Designing an antibody Fv against a BglB-family transcriptional antiterminator

Target, from Gammaproteobacteria: MPTHFRVVDKPMDQQTLFAELCQQLLEEGFVDAEFHASVVEREAIVSTMLGDGIALPHSLGLLAKKTVVYTVIAPQGIAWGDETAHLIFLLAISKREYEEAMAIYDIFVTFLRERAMSRLAATRSFDEFKTVAMECVSRF

Starting heavy (HC) and light (LC) variable domains, each numbered sequentially: VH: QVQLVQSGAEVKKPGASVKVSCKASGYTFGFYFYSWVRQAPGQGLEWMGWILGKNGKTNYAQKLQGRVTMTTDTSTSTAYMELRSLRSDDTAVYYCARSSLINPHELHLWGRGTLVTVSS VL: DIQMTQSPSSVSASVGDRVTITCRASQGISDSAAWYQQKPGKAPKLLIYASDALKSGVPSRFSGSGSGTDFTLTISSLQPEDFATYYCQQSVGNDATFGGGTKVEIK

All structures and binding effects here were predicted by computation, and none was measured.

1. The starting design was the first template, or running best. This variant put serine in place of HC Lys54, which grazed target Leu50, and glutamine in place of HC Leu101 (CDR-H3), which contacted target His58 and Tyr105. Predicted affinity held steady. HC Gln101 packed against target Met102 and Tyr105 without the backbone hydrogen bond to His58, perhaps an even trade.

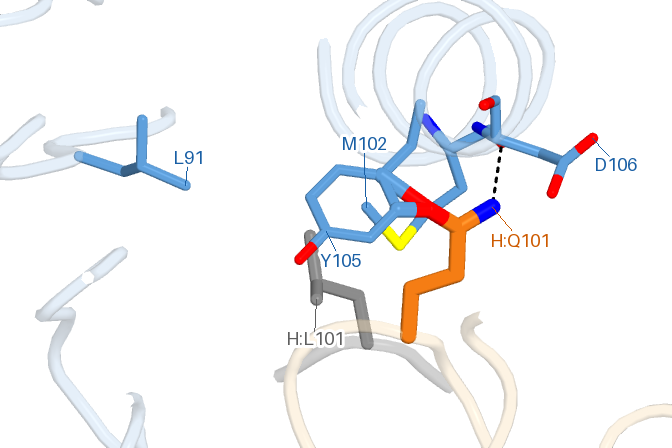
Glutamine (orange) in place of HC Leu101 (gray), with target Met102 and Tyr105 (blue). In every panel, a dashed line is a polar contact in that particular model; a bond that most other predictions lack is treated as absent in the text.

2. In CDR-H1, glutamate went in place of HC Tyr32 and isoleucine in place of HC Phe33, whose rings lay against target Tyr105 and Val46, respectively. The ranking hardly moved. Both contacts faded and the glutamate approached like-charged target Asp106, but new CDR-H3 contacts may have compensated.

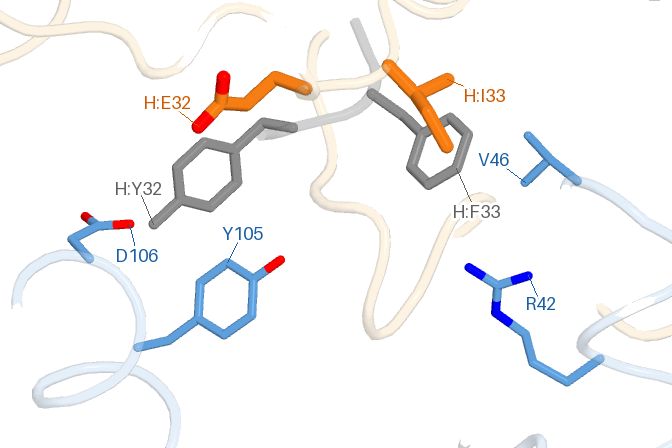
Glutamate and isoleucine in place of HC Tyr32 and Phe33, with target Val46, Tyr105 and Asp106.

3. Arginine went in place of HC Thr28, near target Thr110; tyrosine in place of HC Phe33 and isoleucine in place of HC Lys57, both on target Val46; and proline in place of LC Ala50, on target Leu62 and Lys95. The variant tied in silico. Arginine and tyrosine made hydrogen bonds, possibly offset by weaker Val46 packing and the backbone bond to Lys95 that proline lost.

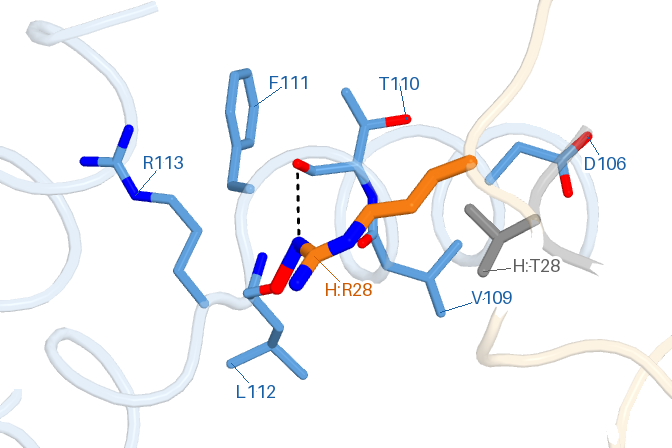
Arginine in place of HC Thr28, with target Thr110, Leu112 and Arg113.

4. Tyrosine in place of HC Leu101, on target His58 and Tyr105, came with glutamine in place of LC Asp52, which was salt-bridged to target Lys95. Arginine in place of LC Lys55 and phenylalanine in place of LC Val92 altered marginal contacts. Predicted affinity stayed level. The tyrosine reached target Thr48, Met49 and Leu50, a gain that losing the salt bridge may have cancelled.

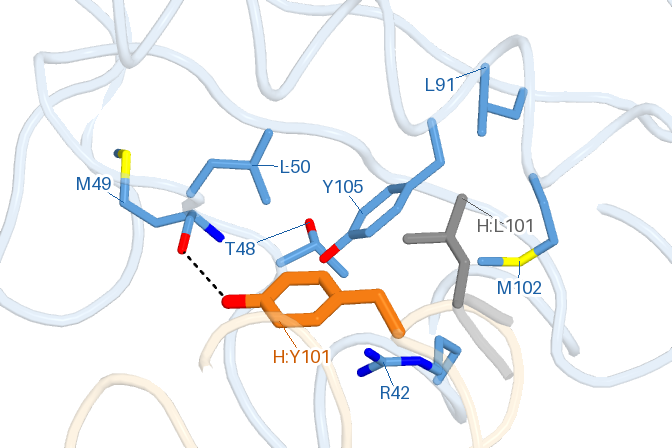
Tyrosine in place of HC Leu101, with target Thr48, Met49, Leu50 and Tyr105.

5. Phenylalanine in place of HC Leu101, on target His58 and Tyr105, accompanied leucine in place of HC Ile102, on target Arg42, His58 and Ile93. The variant outperformed the template in silico and replaced it. The ring packed among target Thr48, Leu50, His58 and Tyr105, while the leucine added Tyr98. Fuller burial of nonpolar surface probably helped, though neither edit was tested alone.

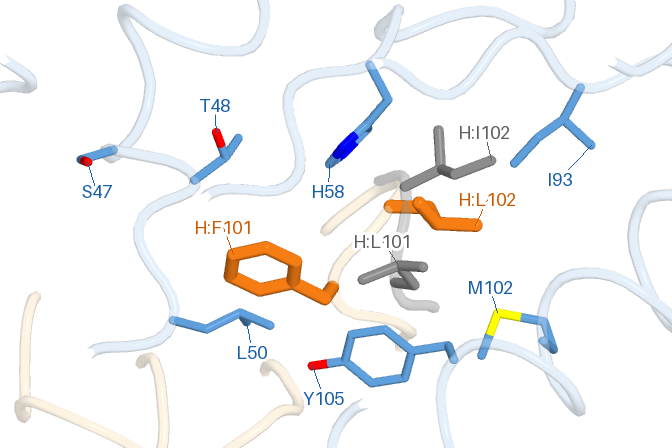
Phenylalanine and leucine in place of HC Leu101 and Ile102, with target Leu50, His58, Ile93 and Tyr105.

6. Phenylalanine went in place of HC Leu52 (CDR-H2) and asparagine in place of LC Ser32 (CDR-L1), which only brushed target Val46 and Gly61, respectively. The ranking was essentially unchanged. Neither new side chain found a firm partner, which likely explained the tie.

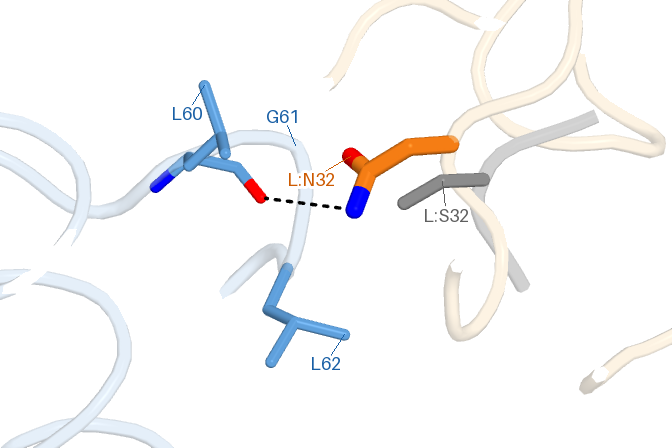
Asparagine in place of LC Ser32, with target Leu60, Gly61 and Leu62.

7. Isoleucine went in place of HC Glu106, hydrogen-bonded to target Tyr98, and glutamate in place of LC Ser32, near target Gly61. In CDR-L2, valine went in place of LC Ala53, on target Lys95, and tyrosine in place of LC Lys55, near target Glu99. Predicted affinity increased, making this the template. Isoleucine packed on Tyr98, valine on Lys95 and tyrosine on Glu99, while glutamate bonded to the target Leu62 backbone. These small gains plausibly added up.

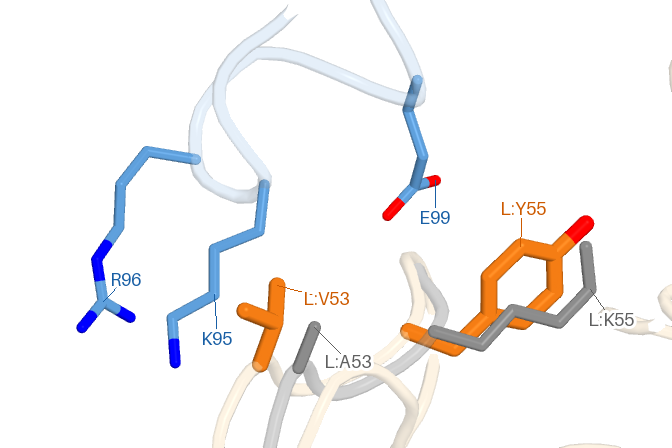
Valine and tyrosine in place of LC Ala53 and Lys55, with target Lys95 and Glu99.

8. This variant had arginine in place of HC Lys54, which contacted target Leu50, and serine in place of LC Asn94 (CDR-L3), which rested on target Ile45. It ranked alongside the template. Arginine added a salt bridge to target Glu83 while serine let go of Ile45, perhaps balancing out.

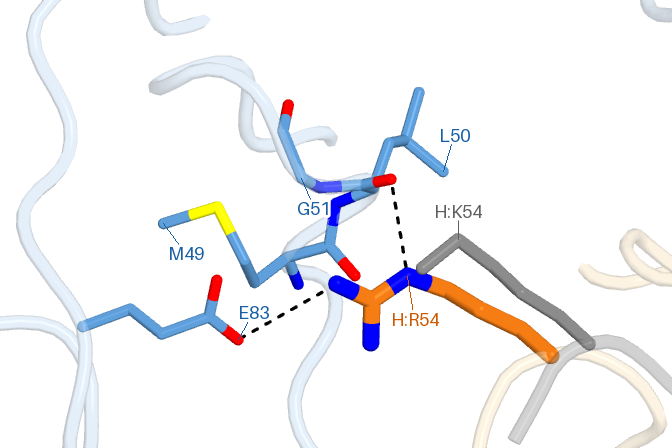
Arginine in place of HC Lys54, with target Met49, Leu50 and Glu83.

9. Valine went in place of HC Phe33, on target Val46, and tyrosine in place of LC Glu32, bonded to target Leu62. Leucine in place of LC Val53, on target Lys95, and isoleucine in place of LC Leu54, near target Glu99, completed the variant. It ranked far worse. The Leu62 bond vanished, and HC Asn103 and Ile106 left target Tyr98. These losses may have mattered, but no single edit could be blamed.

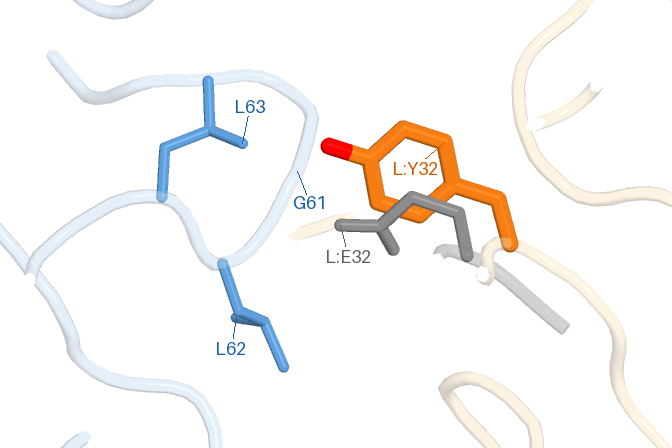
Tyrosine in place of LC Glu32, with target Gly61, Leu62 and Leu63.

10. Tryptophan went in place of HC Phe31 and isoleucine in place of HC Phe101, both on target Leu50 and Tyr105. Leucine went in place of HC Phe33, on target Val46, and tryptophan in place of LC Val53, on target Lys95. Predicted affinity decreased sharply. Positions 31 and 101 both released Leu50, position 33 left Val46, and LC Asp52 lost its salt bridge to target Arg96. Uncovering the nonpolar loop around Val46 and Leu50 was probably costly.

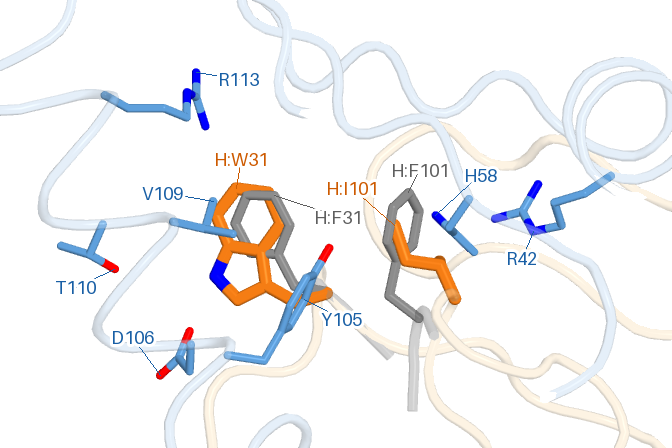
Tryptophan and isoleucine in place of HC Phe31 and Phe101, with target His58, Tyr105, Asp106 and Val109.

11. Leucine in place of HC Phe31, on target Leu50, Tyr105 and Val109, was paired with tyrosine in place of LC Gly93, which had no stable contact. The variant matched the template in silico. Leucine still covered Tyr105 and Val109, suggesting that a ring was dispensable here, and the tyrosine found no partner.

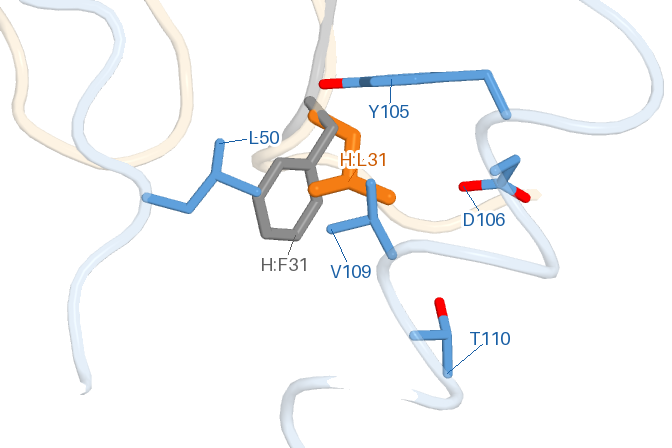
Leucine in place of HC Phe31, with target Leu50, Tyr105 and Val109.

12. Aspartate went in place of both HC Thr28, near target Arg113, and HC Leu102, on target Ala101. The variant underperformed in silico. HC Asp28 formed a salt bridge with Arg113 and HC Asp102 made hydrogen bonds, but HC Phe31 lost target Tyr105. Burying a charge between target Tyr98 and Tyr105 likely cost more than the new bonds repaid.

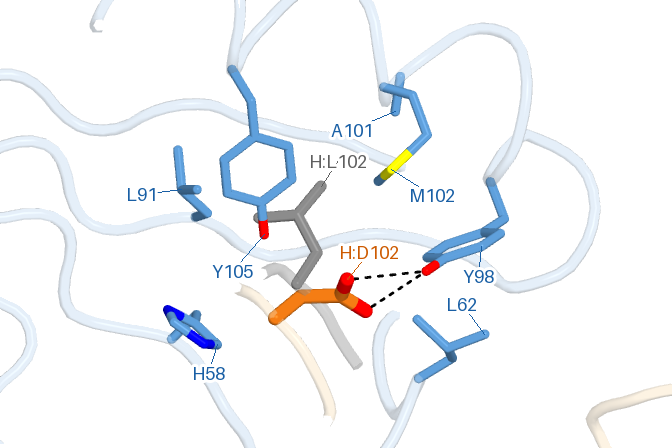
Aspartate in place of HC Leu102, with target Tyr98, Ala101 and Tyr105.

13. Aspartate went in place of HC Phe29, which had no lasting target contact, and alanine in place of HC Asn103, on target Tyr98. This variant ranked better and became the template. Alanine kept Tyr98, aspartate merely skimmed target Val109, and HC Leu102 gained target Tyr105. With other packing lost, the contacts did not clearly explain the gain.

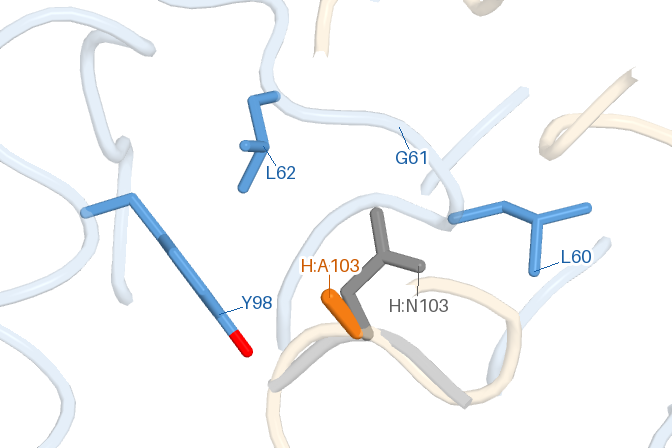
Alanine in place of HC Asn103, with target Leu60, Leu62 and Tyr98.

14. Alanine went in place of HC Phe31, isoleucine in place of HC Phe33, aspartate in place of HC Ile106 and glutamate in place of LC Ala50. The old residues touched target Leu50, Val46, Tyr98 and Lys95, respectively. Predicted affinity decreased steeply. The Lys95 contact survived, but the other edited positions largely abandoned their partners. Cumulative loss of packing seemed responsible, since isoleucine at 33 had been tolerated in variant 2.

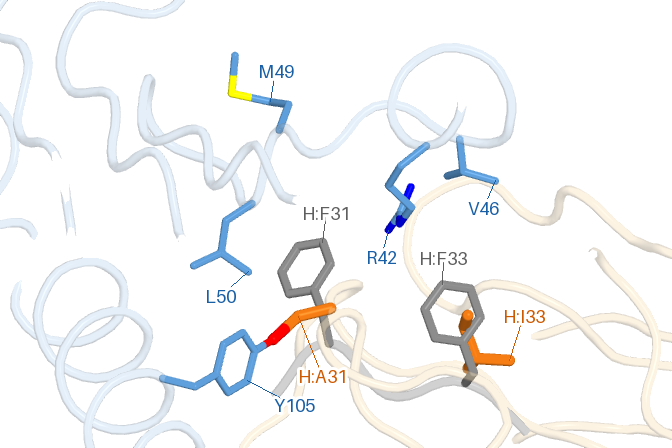
Alanine and isoleucine in place of HC Phe31 and Phe33, with target Val46, Leu50 and Tyr105.

15. Phenylalanine went in place of HC Leu52, on target Val46, and methionine in place of HC Pro104, on target Leu60. The ranking stayed about the same. Both contacts persisted and methionine also reached target Ile45, apparently adding little.

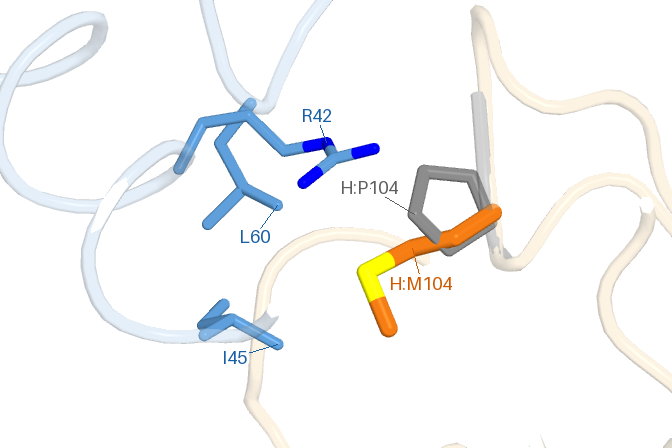
Methionine in place of HC Pro104, with target Ile45 and Leu60.

Variant 13, carrying the edits of variants 5 and 7, was best overall and ranked far better than the start, with a confidently predicted interface: VH: QVQLVQSGAEVKKPGASVKVSCKASGYTDGFYFYSWVRQAPGQGLEWMGWILGKNGKTNYAQKLQGRVTMTTDTSTSTAYMELRSLRSDDTAVYYCARSSFLAPHILHLWGRGTLVTVSS VL: DIQMTQSPSSVSASVGDRVTITCRASQGISDEAAWYQQKPGKAPKLLIYASDVLYSGVPSRFSGSGSGTDFTLTISSLQPEDFATYYCQQSVGNDATFGGGTKVEIK

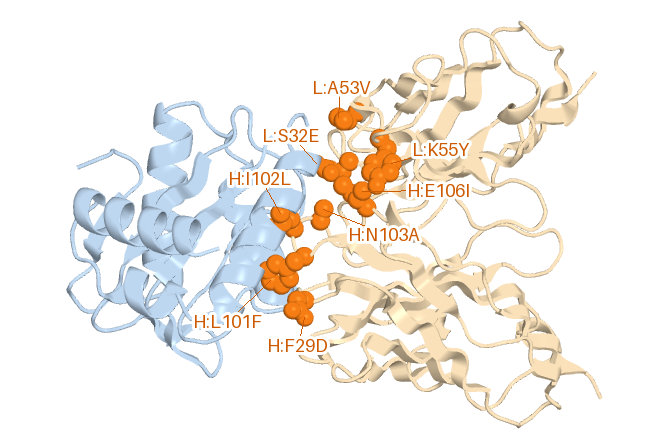
The final complex, with the target pale blue, the binder pale orange and changed side chains as orange spheres.

The predictions favored a nonpolar CDR-H3: phenylalanine at HC 101 among target Thr48, Leu50, His58 and Tyr105, leucine at HC 102 against Ile93 and Ala101, and alanine at HC 103 and isoleucine at HC 106 on Tyr98. Hydrophobic side chains at HC 31, 33 and 50 covered target Leu50, Val46 and Ile45.

On the light chain, they favored aspartates at LC 31 and 52 facing target Lys95, glutamate at LC 32 bonding to the Leu62 backbone, and tyrosines at LC 49 and 55 against Glu99. They argued against acidic residues at HC 102 or 106 and against removing several aromatic contacts together. Because edits always came in groups, these preferences remained inferences.